The target is a putative PIN-family toxin from Meiothermus: MRIVLDTNVFVSSLLSKPGSTTRRIRKAWEKGAFEVCTSEYQIEEIRRILNEKFRVLTTTSERAELIAEIRKACILIEPKQKRGLSKDEDDNPLLDLAVEAGAQYMVSGDEHVVSVKHKRLKILTPAQFLEQIKQSL

The starting design is a nanobody, numbered sequentially along its chain: QVQLVESGGGLVRTGGSLRLSCAASGSGVILSSTKWYRQAPGLQREWIATIEVDGTVKYASSVEGRFTGSRENEETVYLYLNNLEPEDTAVYYCEVRDFADSRRYWGQGTQVTVSS

Structure prediction before any mutation:
Amino acid sequence: MRIVLDTNVFVSSLLSKPGSTTRRIRKAWEKGAFEVCTSEYQIEEIRRILNEKFRVLTTTSERAELIAEIRKACILIEPKQKRGLSKDEDDNPLLDLAVEAGAQYMVSGDEHVVSVKHKRLKILTPAQFLEQIKQSL
Amino acid sequence: QVQLVESGGGLVRTGGSLRLSCAASGSGVILSSTKWYRQAPGLQREWIATIEVDGTVKYASSVEGRFTGSRENEETVYLYLNNLEPEDTAVYYCEVRDFADSRRYWGQGTQVTVSS
């Protein structure tokens, strides 16, 4: 099963404390419950957020190690087709990634993204996704 | 589950000072910026300051120069209220958001009363 994490969900899973919803999603990932797909676009977005928003809460070496772990652990997909699935164009690179990866789920807390309709891609909040995978396991 | 607790309110005379705190607990989540609001009797809740994760602070014009915000760590911020006037009498609230899903959390508020 392939999924895409919204960038904020991804960053939160990397920095969160044990027991949180996003940390529990990361633990399920580490146990092989699903595969996470990403792109160079998303990796650069993660790097920018870590450097700009969380610079005072992390060290330079911690941030570099996190990026290296993402590259090692994720399936790298480079979307070739732009689909315009959301009215907010900032959401479309991750939606295009999810569709081209053949992802079953995209995990996002953004109301605009969760409202996007697609035939094969189901978009869930972190809490909804965690509940979904508990039922499947 | 994020729980917020505001504290440090009280009764103070005009020209006095107080330090308010907002402490988040029980979450394990990454929190966005912390916002301070106040609500005087019969009025709508008013934004007064935003304390960013990196410690940068923005102020409403009504309090700029008298109030100072600071961040102790990812869970705790302060708001220093200086040169207090009777018009500053209100319940003071903090708000945070979960970085992952923008879910809002409010505290119960702390009363500040400024006497003549």
């Amino acid at each position: 099963m392939r999924i895409v994490l919204d960038t904020n969900v991804f960053v939160s899973s990397l920095l969160s404390k044990p027991g949180s919803t996003t940390r529990r999603i990361r633990k399920a990932w580490e146990k092989g419950a699903f595969e996470v797909c990403t792109s160079e676009y998303q990796i650069e977005e993660i790097r920018r957020i870590l450097n700009e928003k969380f610079r005072v809460l992390t060290t330079t070496s911690e941030r570099a190690e996190l990026i290296a772990e993402i590259r090692k652990a994720c399936i790298l997909i480079e979307p070739k087709q732009k689909r315009g699935l959301s009215k907010d164009e900032d959401d479309n690179p991750l939606l295009d990634l999810a569709v081209e990866a053949g992802a079953q789920y995209m995990v996002s807390g953004d109301e605009h993204v969760v409202s996007v309709k697609h035939k094969r891609l189901k978009i869930l909040t972190p809490a909804q996704f965690l509940e979904q995978i508990k039922q499947s396991l | 589950q994020v729980q917020l607790v505001e504290s440090g309110g009280g009764l103070v005379r005009t020209g006095g000072s107080l330090r308010l705190s907002c402490a988040a607990s029980g979450s394990g989540v990454i929190l966005s910026s912390t916002k301070w609001y106040r609500q005087a009797p019969g009025l709508q809740r008013e934004w007064i300051a935003t304390i960013e994760v990196d410690g940068t602070v923005k102020y409403a014009s009504s309090v700029e120069g008298r109030f100072t915000g600071s961040r102790e760590n990812e869970e705790t911020v302060y708001l220093y209220l200086n040169n207090l006037e009777p018009e500053d009498t209100a319940v003071y609230y903090c708000e945070v958001r979960d970085f992952a899903d923008s879910r809002r959390y409010w505290g119960q508020g702390t009363q500040v009363t400024v006497s003549s």

The structures and outcomes here are all computed; no affinity is measured.

The nanobody's CDR3 meets the target's helices, with F99 against target N8, V11, I49 and F54. In CDR1, I30 rests on target L15, S16 and F54, while framework E74 and E75 form salt bridges with target K17. Each candidate mutates the working design, the best so far.

Q: Binder G28 shares a backbone hydrogen bond with target K17, and A100 touches target V9. Does predicted binding survive G28->D and A100->L intact?

A: Yes, and the prediction improves greatly, making this the working design. D28 hydrogen-bonds to target S20, T21 and T22, including backbone at the start of a helix, where a negative charge is often favorable. L100 reaches target N8, V9, T22 and P126. Binder S27 also bonds to target T21, and R103 pairs with target E111. Either mutation could drive the gain.

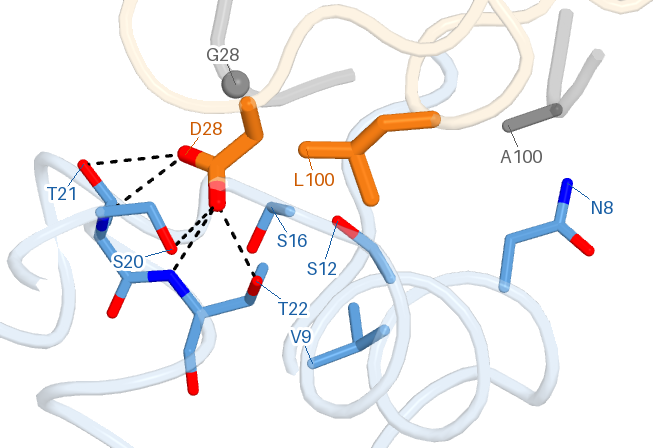
G28->D and A100->L near target V9 and S20–T22, with the old binder overlaid on the new pose (old side chains gray, new orange, target blue). Only one of the repeated predictions is pictured each time, with dashes for its possible hydrogen bonds; the description keeps to bonds found in a majority of the models.

Q: Binder I30 lies against target S12, L15, S16 and F54, and D101 against target G109. Does the I30->R, D101->L candidate retain less predicted affinity than the working design?

A: Yes, far less is predicted, and no reliable pose emerges. Arginine may be too long and charged for the greasy patch under position 30.

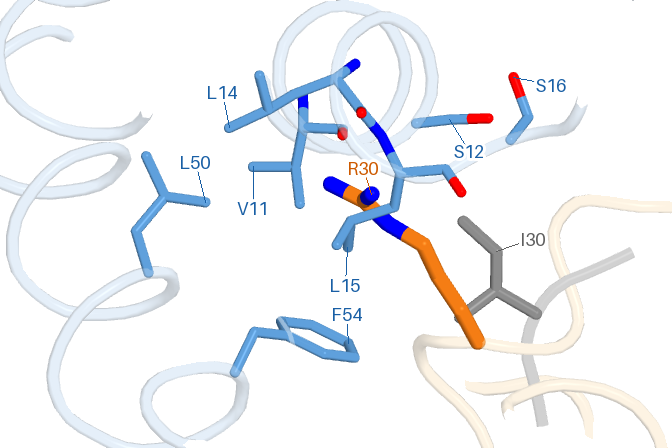
I30->R, overlaid on the earlier pose, near target L15, S16 and F54.

Q: Binder D28 bonds to target S20–T22, and R103 pairs with target E111. Would D28->W and R103->P be worth keeping?

A: No, predicted binding declines sharply and the placement becomes uncertain. Tryptophan cannot mimic a small carboxylate, and proline forms no salt bridge; either could be responsible.

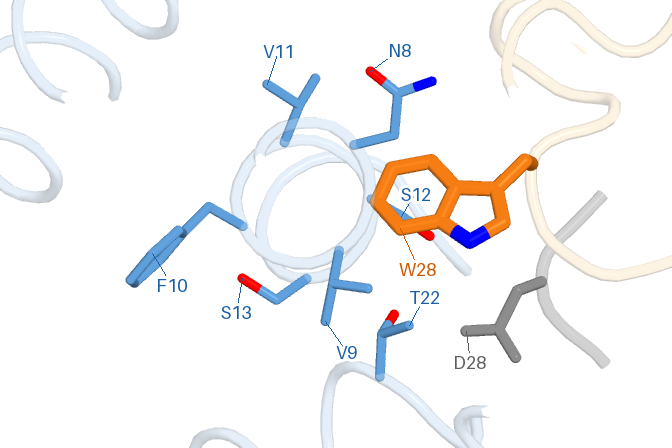
D28->W, overlaid on the earlier pose, near target V9, S12 and T22.

Q: Binder F99 nestles among target N8, V11, I49 and F54, while R103 pairs with target E111. How do F99->H and R103->Y compare with the working design?

A: They probably underperform it badly, with no dependable pose. Histidine brings polarity into a largely nonpolar pocket, and tyrosine lacks arginine's charge.

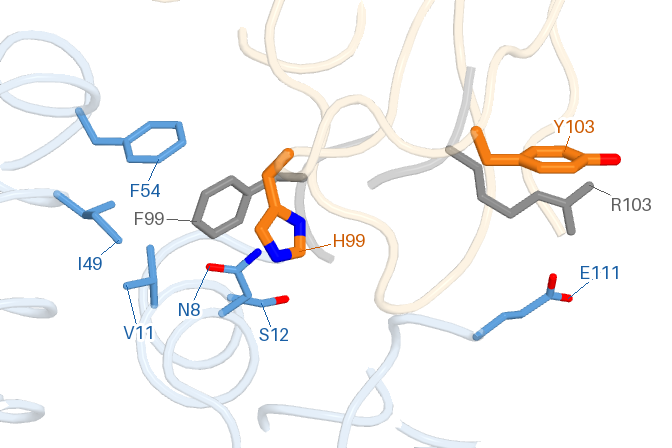
F99->H and R103->Y, overlaid on the earlier pose, near target I49, F54 and E111.

Q: Binder V53, in CDR2, touches target K53 and F54, and S102 grazes target N8 and D110. Evaluate V53->A with S102->K: better binder, worse or equivalent?

A: A better binder by prediction, and the new working design. A53 keeps valine's partners, while K102 forms a salt bridge with target D110. That charge pair is the likelier cause, though it is not tested alone.

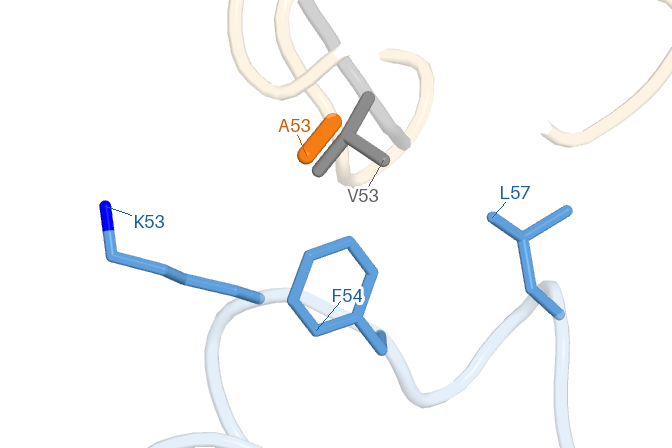
V53->A beside target K53, F54 and L57.

Q: Binder D28 now bonds to target S16 and S20–T22, and D54 shares a backbone hydrogen bond with target K53. Will D28->Q and D54->E let the binder engage more strongly in the model?

A: No, much less strongly, as modelled. Q28 bonds only to target T21, binder S27 loses its hold there, and E54 merely brushes target K53 and V56. The longer, neutral glutamine seems to fit the helix start poorly.

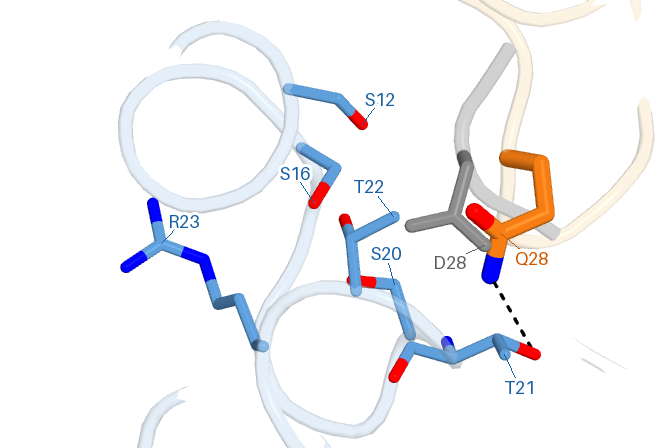
D28->Q beside target S16 and S20–T22.

Q: Binder F99 fills its pocket, and L100 touches target N8, V9, T22, G109 and P126. Does predicted binding survive F99->L and L100->E intact?

A: No, it is predicted to weaken severely, and no convincing pose remains. Burying glutamate's charge against V9 and P126 is probably costly.

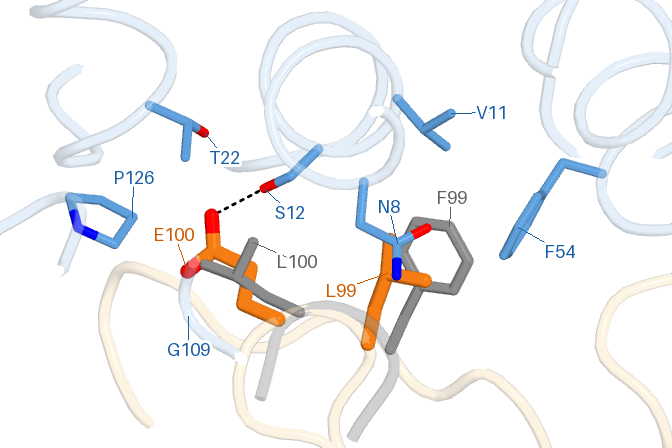
L100->E and F99->L near target V11, T22, F54 and P126.

Q: With binder F99 and L100 starting from those same contacts, does the F99->L, L100->I candidate retain less predicted affinity?

A: Yes, much less is predicted, although it keeps a pose, suggesting isoleucine is tolerated better than glutamate. L99 no longer reaches target I49, and I100 gains target S12 and a backbone bond to D110 but loses T22 and G109. Shape seems to matter as well as hydrophobicity.

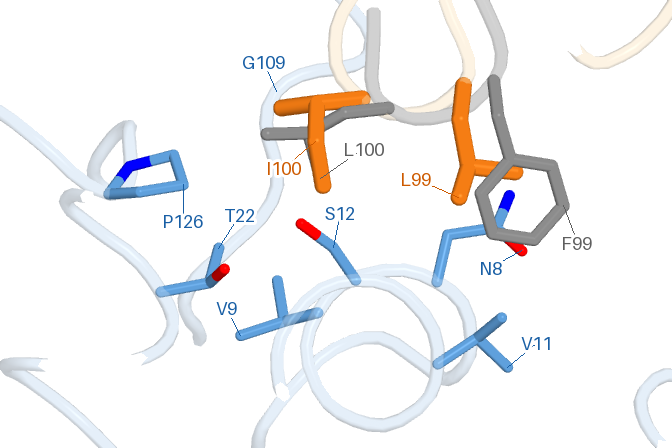
L100->I and F99->L near target N8, V9, V11 and T22.

Q: Binder T34 has no lasting target contact, and D54 bonds through its backbone to target K53. Would T34->A and D54->Y be worth keeping?

A: No, predicted binding declines. Y54 keeps that bond and adds contacts with target E52 and R55, while A34 stays clear of the target. These contacts do not explain the loss.

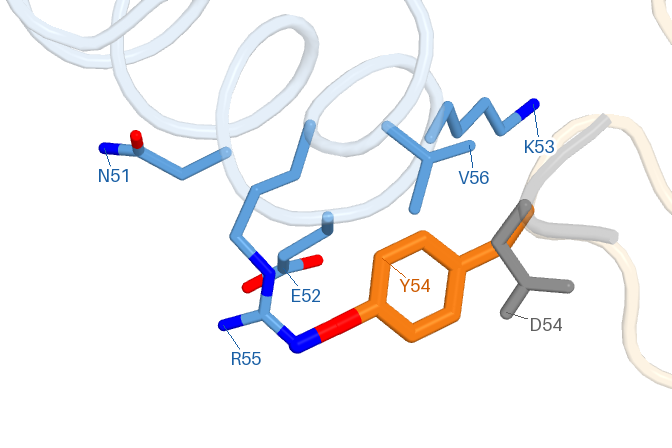
D54->Y beside target E52, K53 and R55.

Q: Binder D28 holds target S16 and S20–T22, and R103 pairs with target E111. How do D28->S and R103->K compare with the working design?

A: They probably underperform it by a wide margin. Yet K103 keeps the salt bridge, and S28 retains most of the hydrogen bonds, though with less packing. Aspartate's charge may matter, but the contacts only partly explain the drop.

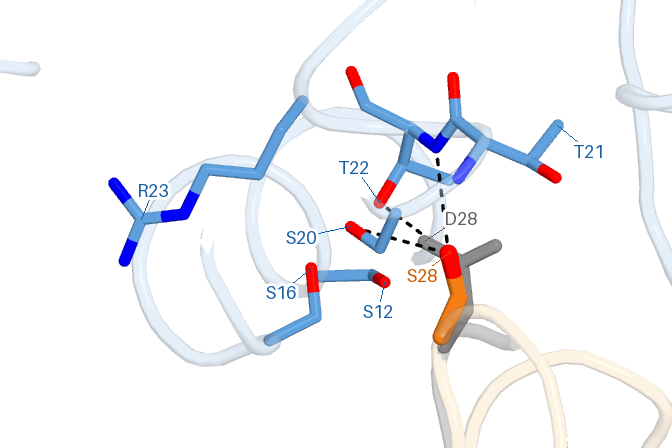
D28->S beside target S20–T22.

Q: Binder S32 makes no steady contact, and D101 skims target G109 and D110. Evaluate S32->D with D101->T: better, worse or equivalent?

A: Better in the prediction, so both enter the working design. D32 forms a salt bridge with target K53, and T101 settles against target G109. Removing a negative charge near target D110 may also help.

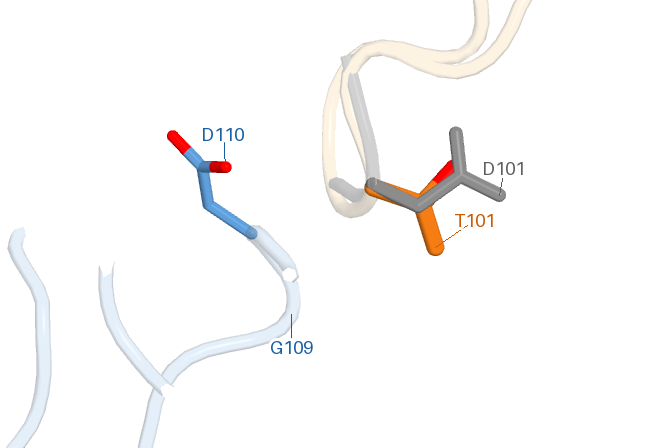
D101->T beside target G109 and D110.

Q: Binder D28 bonds to target S20–T22, and D32 pairs with target K53. Will D28->Q and D32->I strengthen modelled engagement?

A: No, it is modelled as far weaker. Q28 bonds to target S12 and T22 but lacks aspartate's backbone grip, binder S27 releases target T21, and I32 finds no steady partner. Losing either carboxylate could explain it.

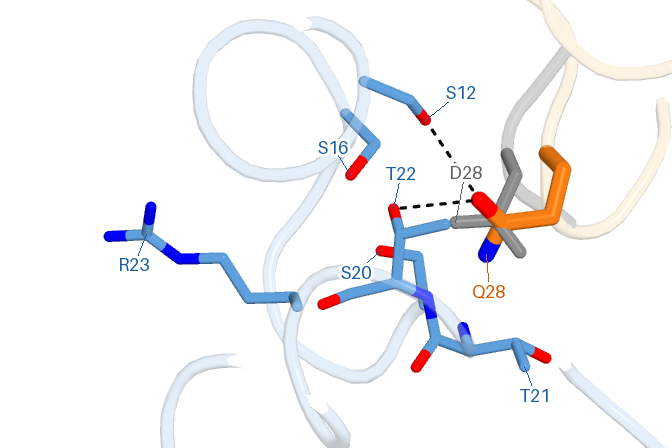
D28->Q beside target S12, T21 and T22.

Q: Binder I30 covers target S12, L15, S16 and F54, and D32 pairs with target K53. Does predicted binding survive I30->T and D32->S intact?

A: No, the prediction weakens. The smaller, more polar T30 touches only target L15 and F54, and S32 gives up the salt bridge. Both losses plausibly contribute.

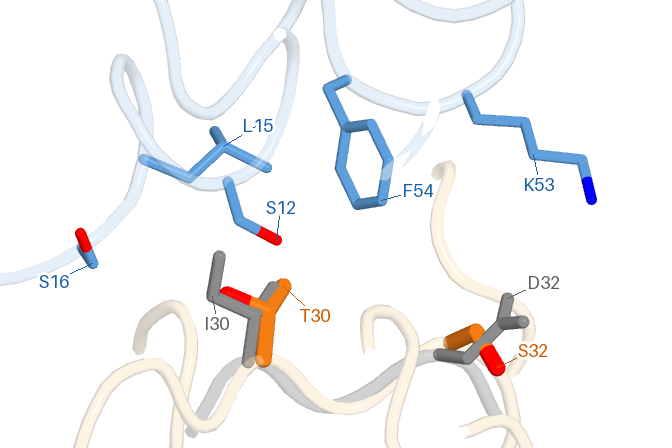
I30->T and D32->S near target L15, K53 and F54.

Q: Binder D28 grips target S20–T22, and L100 touches target N8, V9, T22 and G109. Does the D28->T, L100->F candidate retain less predicted affinity?

A: Yes, far less is predicted. F100 adds target S12 and P126, but T28 makes only glancing contact, and binder S27 loses its bonds to target T21. Extra packing apparently cannot replace that polar network.

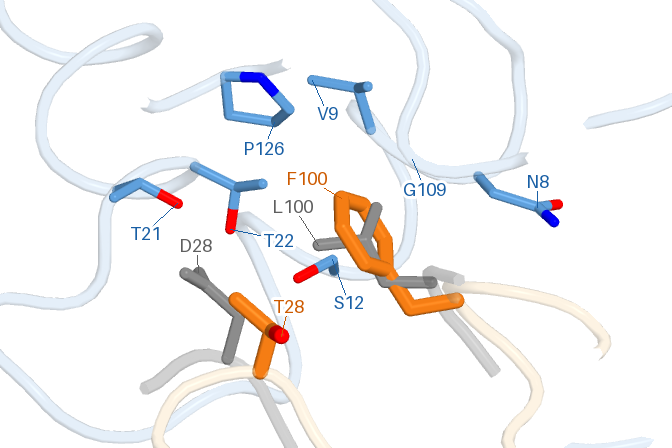
L100->F and D28->T near target V9, T21, T22 and P126.

Q: Binder I30 sits on the target's L15/F54 patch, and D32 pairs with target K53. Would I30->T and D32->Y be worth keeping?

A: No, predicted binding falls steeply. Y32 hydrogen-bonds to target K53 and touches F54, but T30 keeps only target L15, and binder S27 loses target T21. With T30 in both candidates, tyrosine fares worse than serine, perhaps because its bulk displaces CDR1.

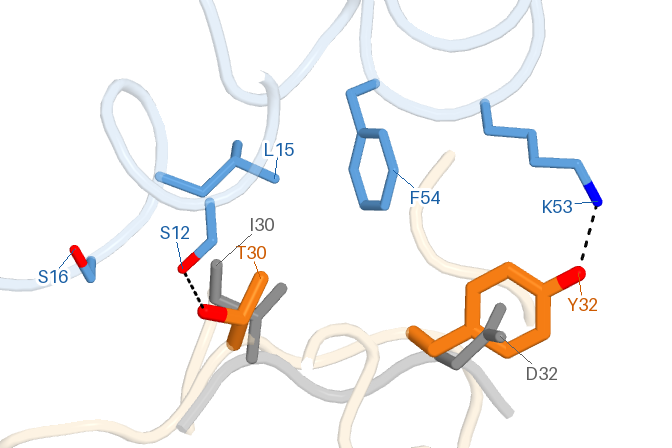
I30->T and D32->Y near target L15, K53 and F54.

Q: Binder F99 lies among target V11, I49 and F54, and L100 against target V9 and T22. How do F99->K and L100->H compare with the working design?

A: They probably fall far short, yielding no trustworthy pose. Both put polar groups on largely nonpolar surfaces, which likely costs packing and desolvation.

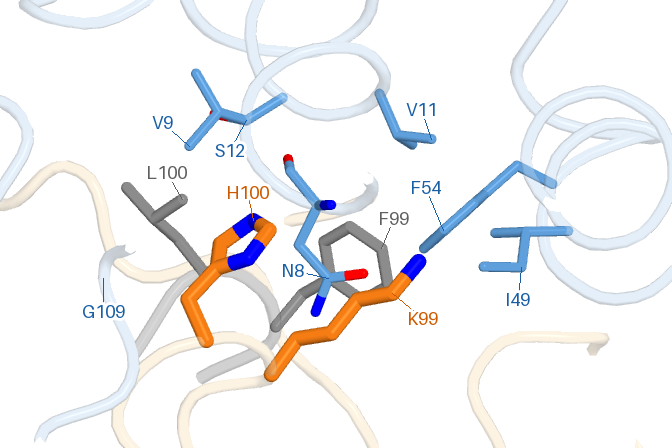
L100->H and F99->K, overlaid on the earlier pose, near target V9, V11, I49 and F54.

Q: Binder S27 hydrogen-bonds to target T21, and D54 rests against target K53. Evaluate S27->A with D54->H: better, worse or equivalent?

A: Worse, by prediction. H54 still touches target K53, but A27 only grazes target S20. The missing hydroxyl is a plausible cause, though losing a negative charge beside K53 could also count.

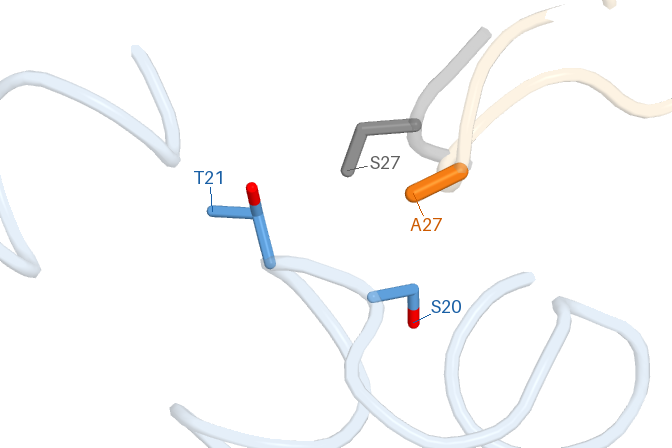
S27->A beside target S20 and T21.

Q: Binder I30 and F99 both contact target F54 and nearby nonpolar residues. Will I30->G and F99->A strengthen modelled engagement?

A: No, it is modelled as much weaker, with no settled pose. Stripping both side chains probably empties the interface's hydrophobic center.

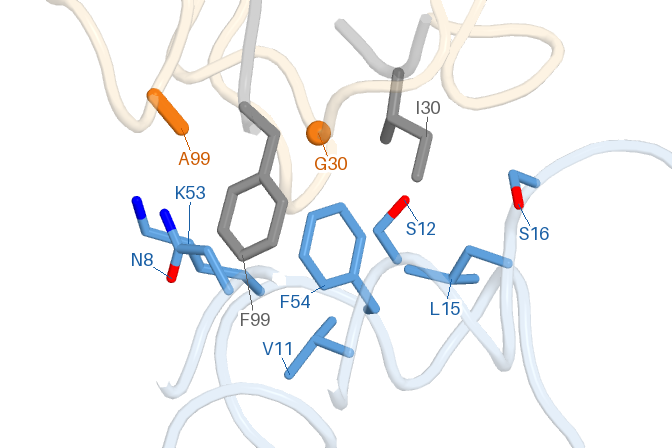
F99->A and I30->G, overlaid on the earlier pose, near target V11, L15 and F54.

The best design carries G28->D, S32->D, V53->A, A100->L, D101->T and S102->K. It is predicted to bind far better than the start, with a confidently modelled interface: QVQLVESGGGLVRTGGSLRLSCAASGSDVILDSTKWYRQAPGLQREWIATIEADGTVKYASSVEGRFTGSRENEETVYLYLNNLEPEDTAVYYCEVRDFLTKRRYWGQGTQVTVSS

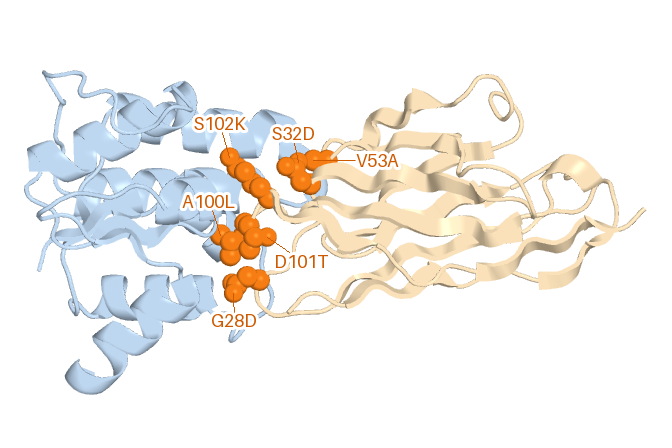
The final complex, target pale blue and binder pale orange, with side chains that differ from the start as orange spheres.

Because mutations come in pairs, individual roles remain inferences. The predictions favor a hydrophobic center of binder I30, F99 and L100: isoleucine over target L15 and F54, an aromatic ring reaching V11 and I49, and leucine against V9 and T22. Beside it, they favor binder S27 and D28, short polar side chains that hydrogen-bond to the target's helix start at S20–T22.

Around the rim, they favor complementary charges: binder D32 for target K53, E75 for K17, K102 for D110 and R103 for E111, with a neutral threonine at binder 101. They disfavor polar, charged or undersized residues in the center, bulk at binder 32, and replacing D28, even with similar side chains. Added contacts alone do not ensure better predicted binding.